Fitting a nanobody to a DUF488 family protein

A surface crowded with charged side chains is comfortable in water, and a binder must compensate for the water it displaces. That was the problem at this site on a DUF488 family protein from the Terrabacteria group, where an acidic loop and nearby helices mixed carboxylates with lysines and a few hydrophobic residues.

Target sequence: MSILLRRIYDENKTLGGHRVLIDRVWPRGISKEDAELDEWLKEIAPSPDLRKWFNHDPAKFNTFKEAYRKEIKANSEAQSKIQELKAVAADKRLILLFGAKDKEHNHAVVLKEIIEDK

Starting nanobody sequence: EVQLVESGGGVVQPGRSLRLSCAASGFTFSYHSMHWVRQAPGKGLEWIGNIRLSGDARYNPSLKSLVTISRDDSTNTLYLQMNSLRAEDTAIYYCARGVFSLGRLRFFYYWGKGTLVTVSS

Predicted complex (target, then binder):
Amino acid sequence: MSILLRRIYDENKTLGGHRVLIDRVWPRGISKEDAELDEWLKEIAPSPDLRKWFNHDPAKFNTFKEAYRKEIKANSEAQSKIQELKAVAADKRLILLFGAKDKEHNHAVVLKEIIEDK
Amino acid sequence: EVQLVESGGGVVQPGRSLRLSCAASGFTFSYHSMHWVRQAPGKGLEWIGNIRLSGDARYNPSLKSLVTISRDDSTNTLYLQMNSLRAEDTAIYYCARGVFSLGRLRFFYYWGKGTLVTVSS
């Protein structure tokens, strides 16, 4: 599997790969044309309540991870999309794009683990 | 559930144009890139092209002068315009959602039952 995490505000665009935005809210200052997305998966993002509670607090990350995994398990649309992303990652580079400033404590990290069965 | 329904196929004369449609349901159409593929009798699948969320389309180089892909997100509809049709364009045409790799690989996760185009005098 080849899964790459990229902060959409910090990336230099690269050739090749399936580009997927996994945030619920569109990133400010990025046009649709400049984003060059293959998919926008709003439904796979953490719930607004969970995101608000987490509020980018690294101390809450382990609890956030467990809660986010439960949200995905309870959401059949999200589970179906994870199976699709696994198929993509088996075939080509999957690029998960996110807006969060903390590159180590965000939902993209958790989602990568889920897709990799970890 | 994801549904893709192609239409607009039929018998057409060589040199004519034809527009195919694909009605999409069961997912948020505007959030996904979409593809057209075809399969001629006795042949493998041939990728025609795709169209991204932005409306930017990419084409199989061998077909780029003959086809145009467009989308209407307000009606959840994907289109394939084909011009100057030839007998070799006779095929079942499919719309698809998912990943397509050039060459031998990746088929699509979702695709329709197809619409037959026959180019014959």

All structures and binding effects here were computed, not measured, and could be mistaken. Numbering runs sequentially along each chain, without an antibody scheme.

At the start, the binder's CDR1 and CDR2 loops lay along the target from K32 to K42, while CDR3 faced the stretch from K81 to K92. Each round made one or two replacements in the best design so far, called the reference, and was judged against it.

1. The binder was changed by R52→Y + R97→Y, and what followed for predicted binding was severe impairment. Binder R52 had formed salt bridges with target E36 and D38, and binder R97 with target E84. With two neutral rings instead, the variant found no reliable placement. Lost charge pairing was a likely cause, though neither replacement could be blamed alone.

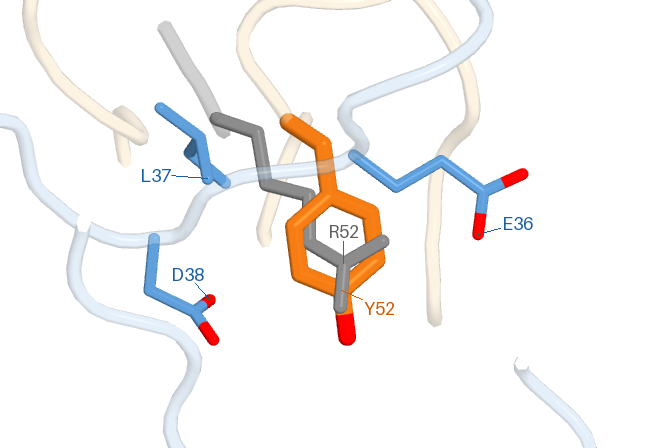
R52→Y beside target E36, L37 and D38, with the old side chain gray, the new one orange and target residues blue. Dashes in these pictures mark polar contacts in a single prediction; the text goes by what most predictions agree on, which may be fewer bonds.

2. Here L53→F was examined, and modelled binding was greatly diminished by it. The binder's leucine had rested against target L37, D38 and E39, whereas phenylalanine gave no convincing complex. Both are hydrophobic, so the trouble probably lay in size or shape.

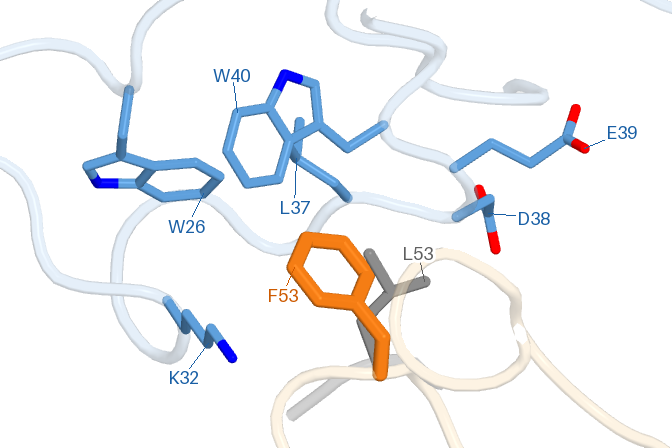
L53→F among target W26, L37, D38 and E39.

3. The binder with R97→E + Y109→W underperformed the reference in the prediction. Both original residues had touched target E84, and the variant's position was uncertain. Glutamate might have suited nearby target K81, but it would also have put an acid near E84; the bulkier tryptophan may have contributed too.

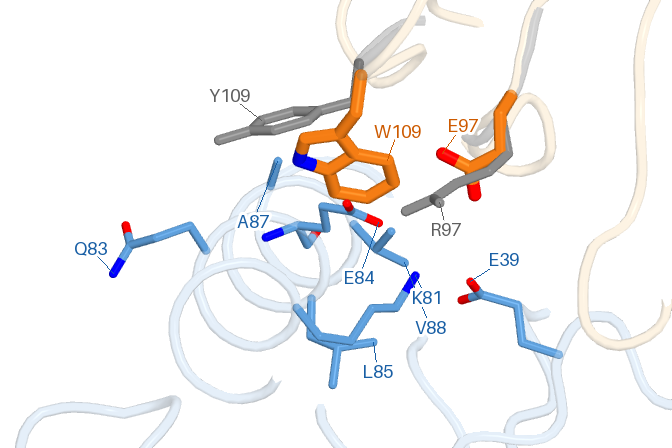
R97→E + Y109→W laid onto the earlier pose, near target K81 and E84.

4. For the L53→Y variant, the expected strength of binding shrank sharply. No dependable arrangement replaced the leucine's fit against target L37 through E39. A second aromatic residue faring this way suggested that the spot accommodated a compact, branched chain better than a ring.

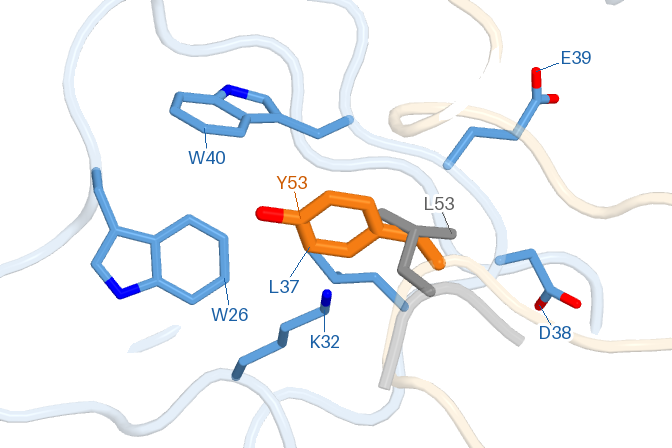
L53→Y among target W26, L37, D38 and E39.

5. The S101→K mutant was classified as reducing predicted affinity. Binder S101 had hydrogen-bonded to target D91, and the lysine variant could not be placed with confidence. Although lysine complements an aspartate in charge, it may have been too long for a position where a short hydroxyl already reached.

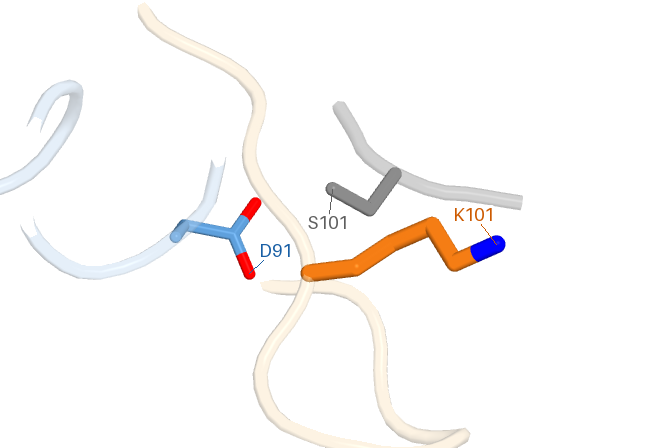
S101→K laid onto the earlier pose, beside target D91.

6. Changing the binder by R52→Y + L53→T brought a large impairment in computed binding. The replacements removed both the charge that paired with target E36 and D38 and the leucine lying against the same loop. The new geometry was unresolved, and so was each replacement's share of the loss.

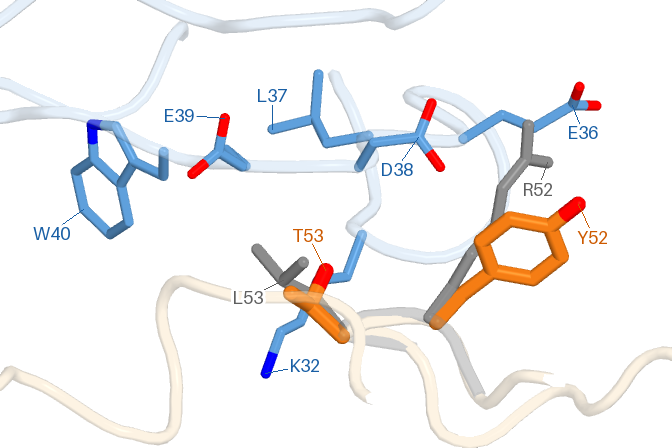
R52→Y + L53→T laid onto the earlier pose, along target E36 to W40.

7. When S33→Y + R52→I was examined, predicted binding was much diminished. Binder S33 had sat close enough to target D38 for their backbones to hydrogen-bond, and binder R52 had paired with that acid. No trustworthy complex emerged, plausibly because tyrosine crowded the loop while isoleucine supplied no charge.

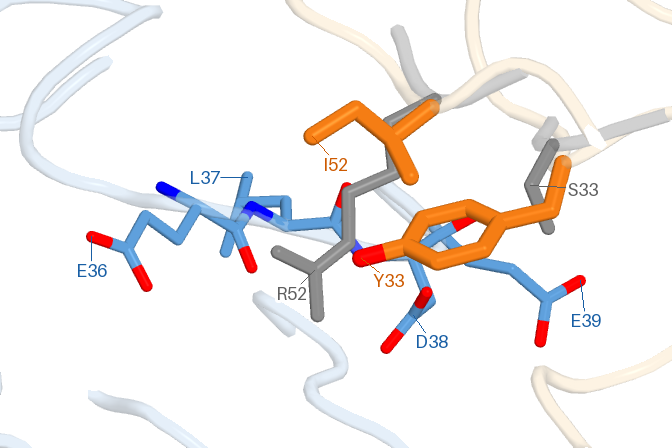
S33→Y + R52→I laid onto the earlier pose, along target E36 to E39.

8. The binder with H32→Y + S33→A was predicted to outbind the reference, and took its place. Binder Y32 still leaned on target E39, without the histidine's hydrogen bond. Binder A33 gave up the serine's side-chain bond to target D38 but kept the backbone one. Elsewhere, binder R52 gained packing against D38, and binder Y110 lost touch with target E84. A snugger fit may have outweighed the lost hydrogen bonds, but the credit belonged to the pair.

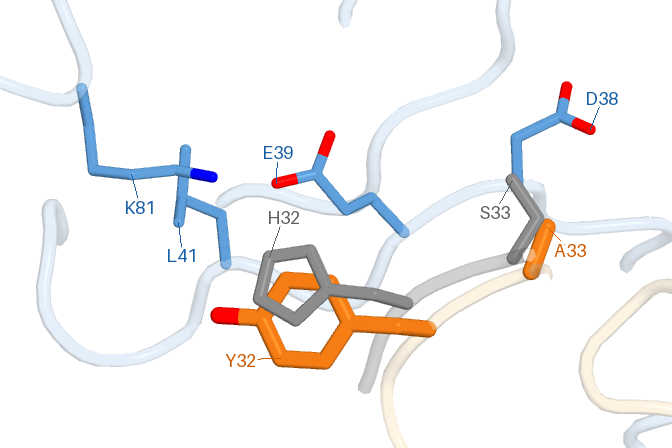
H32→Y + S33→A with target D38, E39, L41 and K81.

9. For the L102→E variant, the modelled strength of binding grew, and the replacement was carried forward. The leucine had made no lasting contact, and the glutamate sat near target D91, normally an unfavorable meeting of like charges. However, binder R106 gained a salt bridge to D91, and binder Y32 reached target L41. The benefit may therefore have been indirect, perhaps through a repositioned CDR3.

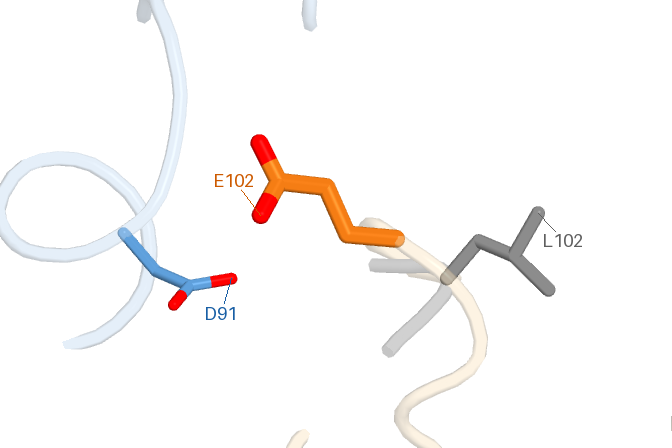
L102→E near target D91.

10. The S54→D + F107→S mutant was classed as strongly affinity-reducing in the prediction. Binder D54 kept contact with target K32 and added E33, but binder S107 lost the phenylalanine's hold on target A87, V88 and D91. Uncovering that helical patch probably hurt, as might placing an acid beside E33. A salt bridge gained between binder R97 and target E84 did not compensate.

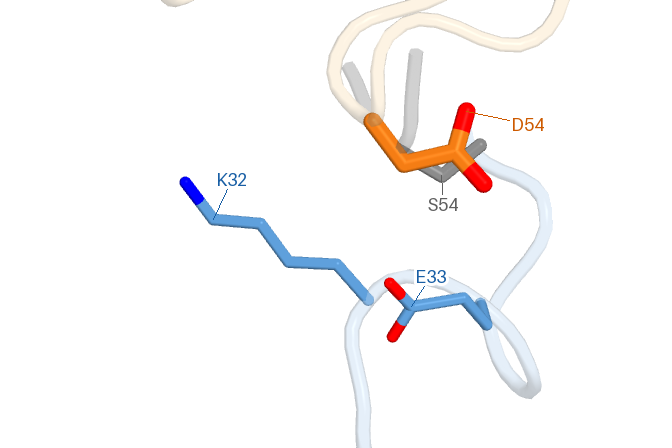
S54→D beside target K32 and E33.

11. The binder was changed by L53→Y + R58→Y, and a steep fall in expected binding followed. Binder R58 had no stable partner on the target, and the variant had no well-defined bound position. Tyrosine at 53 had already been costly alone in round 4, making it the likelier cause.

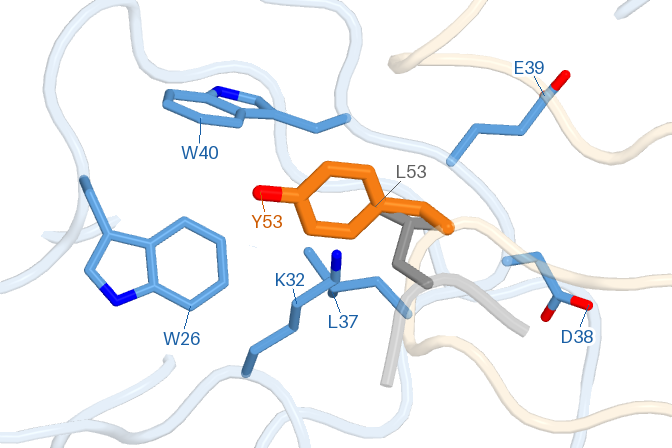
L53→Y with target K32 and L37 to W40.

12. Here V99→L + F107→H was examined, and computed binding was greatly diminished. Binder L99 retained target H18 and V88 and added K92, while binder H107 kept the phenylalanine's neighbors and hydrogen-bonded to the backbone of target A87. Binder R97 gained a salt bridge to target E84, but binder R106 lost its own to D91. That loss, or a more polar ring on the helix, may have mattered, though the contacts did not clearly explain so large a drop.

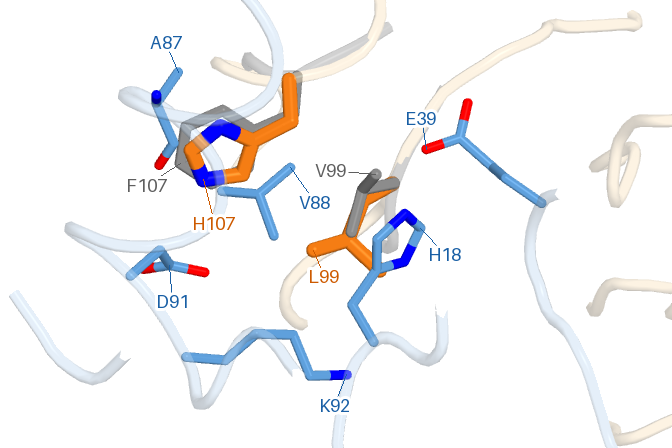
V99→L + F107→H among target H18, A87, V88, D91 and K92.

13. The binder with S54→N + F107→Y fell short of the reference in predicted binding. Binder N54 stayed against target K32 and added a hydrogen bond to the backbone of E33, and neighboring CDR2 residues gained hydrogen bonds too. Binder Y107, however, no longer touched target V88. That missing hydrophobic contact possibly outweighed the polar gains.

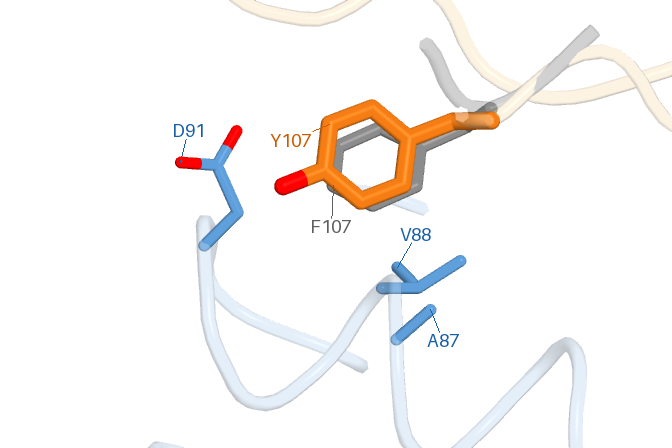
F107→Y against target A87, V88 and D91.

14. For the Y31→H + F100→Y variant, the computed strength of binding grew, making it the new reference. Binder H31 preserved the backbone hydrogen bond to target W40 and the packing against W40 and K42. Binder Y100 likewise preserved a bond from its backbone to target K92. These unchanged contacts left the gain unexplained.

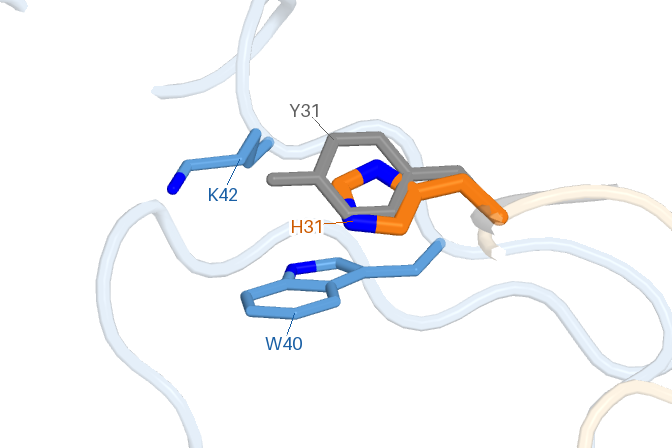
Y31→H beside target W40 and K42.

15. The H31→M mutant was classified as sharply reducing modelled affinity. Methionine kept the same backbone bond and the same target neighbors, W40 and K42, so the contacts offered no direct explanation. Since tyrosine and histidine had both served here, a flat ring may have suited this surface better than a flexible chain.

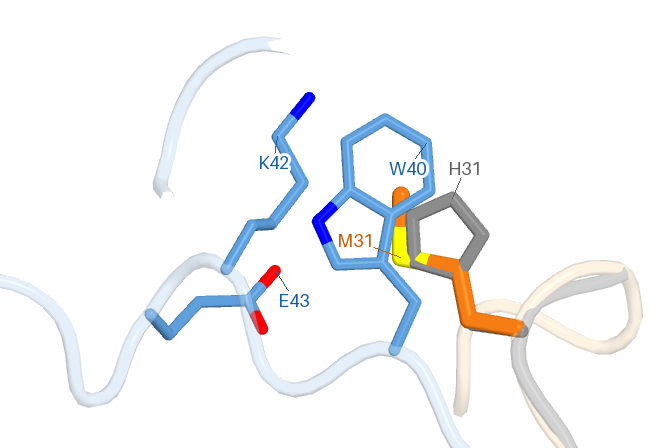
H31→M beside target W40, K42 and E43.

16. Changing the binder by R52→G + R97→F led to a major impairment of predicted binding. In the reference, binder R52 touched target L37 and paired with D38, while binder R97 sat near the like charge of target K81. The variant could not be positioned reliably. Any relief of that repulsion was apparently overwhelmed, perhaps by losing the side chain at 52.

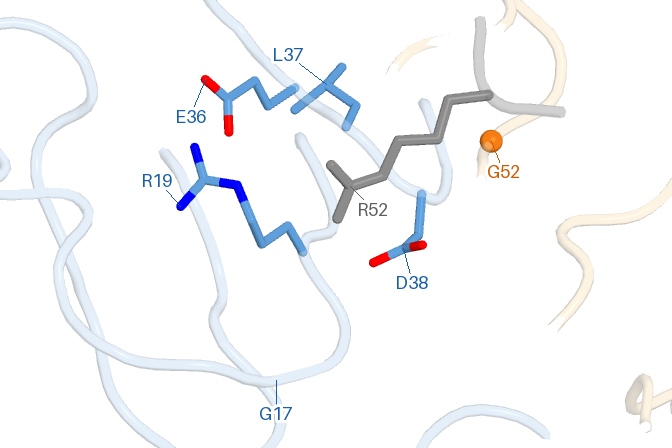
R52→G near target E36, L37 and D38.

17. When R52→K + S101→Y was examined, expected binding was heavily diminished. Binder K52 kept the salt bridge to target D38 and bonded to the backbone of E36, but left L37. Binder Y101 lay against target D91 and K92 without the serine's hydrogen bond to D91. Either arginine's shape or serine's small polar tip could have been the missing feature.

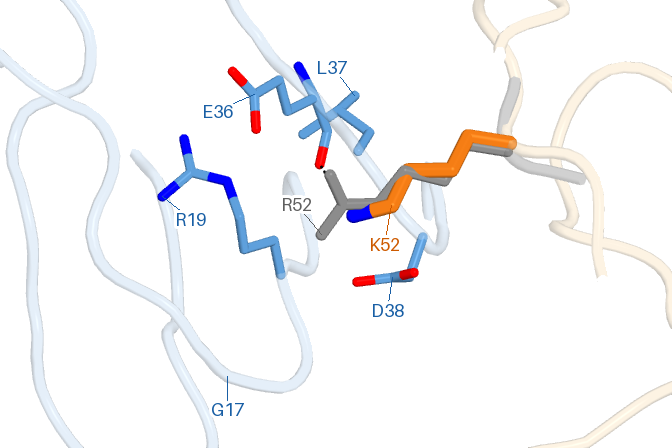
R52→K near target E36, L37 and D38.

18. The binder with R52→L + F107→Y was predicted to underperform the reference by a wide margin. Binder L52 touched target E36 and D38 but could form no salt bridge. Binder Y107 hydrogen-bonded to target D91 and the backbone of A87, yet again lost V88. The drop exceeded that in round 13, consistent with an added cost for removing the arginine.

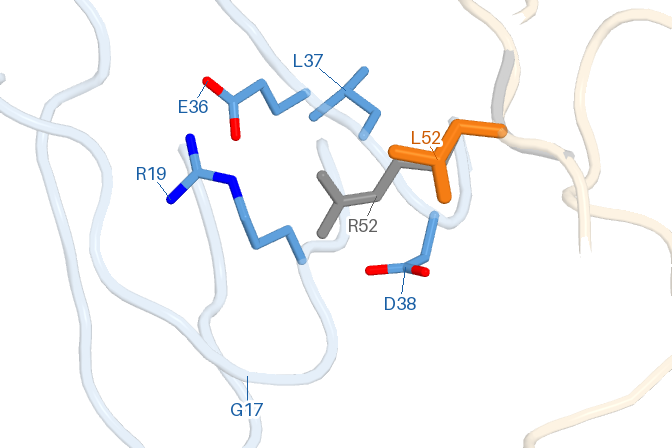
R52→L near target E36, L37 and D38.

The best design overall came from round 14 and carried Y31→H + H32→Y + S33→A + F100→Y + L102→E. Its predicted binding was far better than that of the start, and its interface was modelled with confidence.

Final nanobody sequence: EVQLVESGGGVVQPGRSLRLSCAASGFTFSHYAMHWVRQAPGKGLEWIGNIRLSGDARYNPSLKSLVTISRDDSTNTLYLQMNSLRAEDTAIYYCARGVYSEGRLRFFYYWGKGTLVTVSS

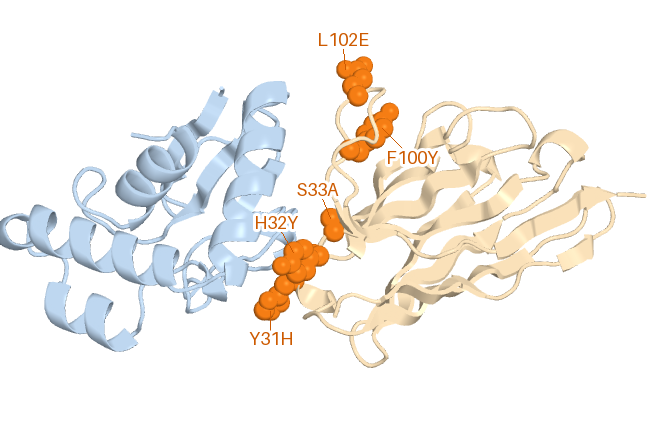
The final complex, with the target pale blue, the binder pale orange and side chains that differ from the start as orange spheres.

Along the target's acidic loop, the predictions favored backbone hydrogen bonds from binder positions 31 and 33 to target W40 and D38. The preferred side chains there were rings at 31 and 32, a small residue at 33, arginine at 52 to pair with D38, and leucine at 53.

On the helical side, they favored binder V99 and F107 over target V88, with binder S101, R104 and R106 offering a hydrogen bond and salt bridges to target D91. Glutamate at binder position 102 appeared to help indirectly, and binder Y100 held target K92 through its backbone.

The predictions argued against aromatic residues at binder position 53, methionine at 31 and lysine at 101. Every variant that replaced binder R52, R97 or F107 also lost ground, although each carried a second replacement. Extra hydrogen bonds were generally a poor trade when they came at the expense of charge pairing on the loop or hydrophobic cover on the helix.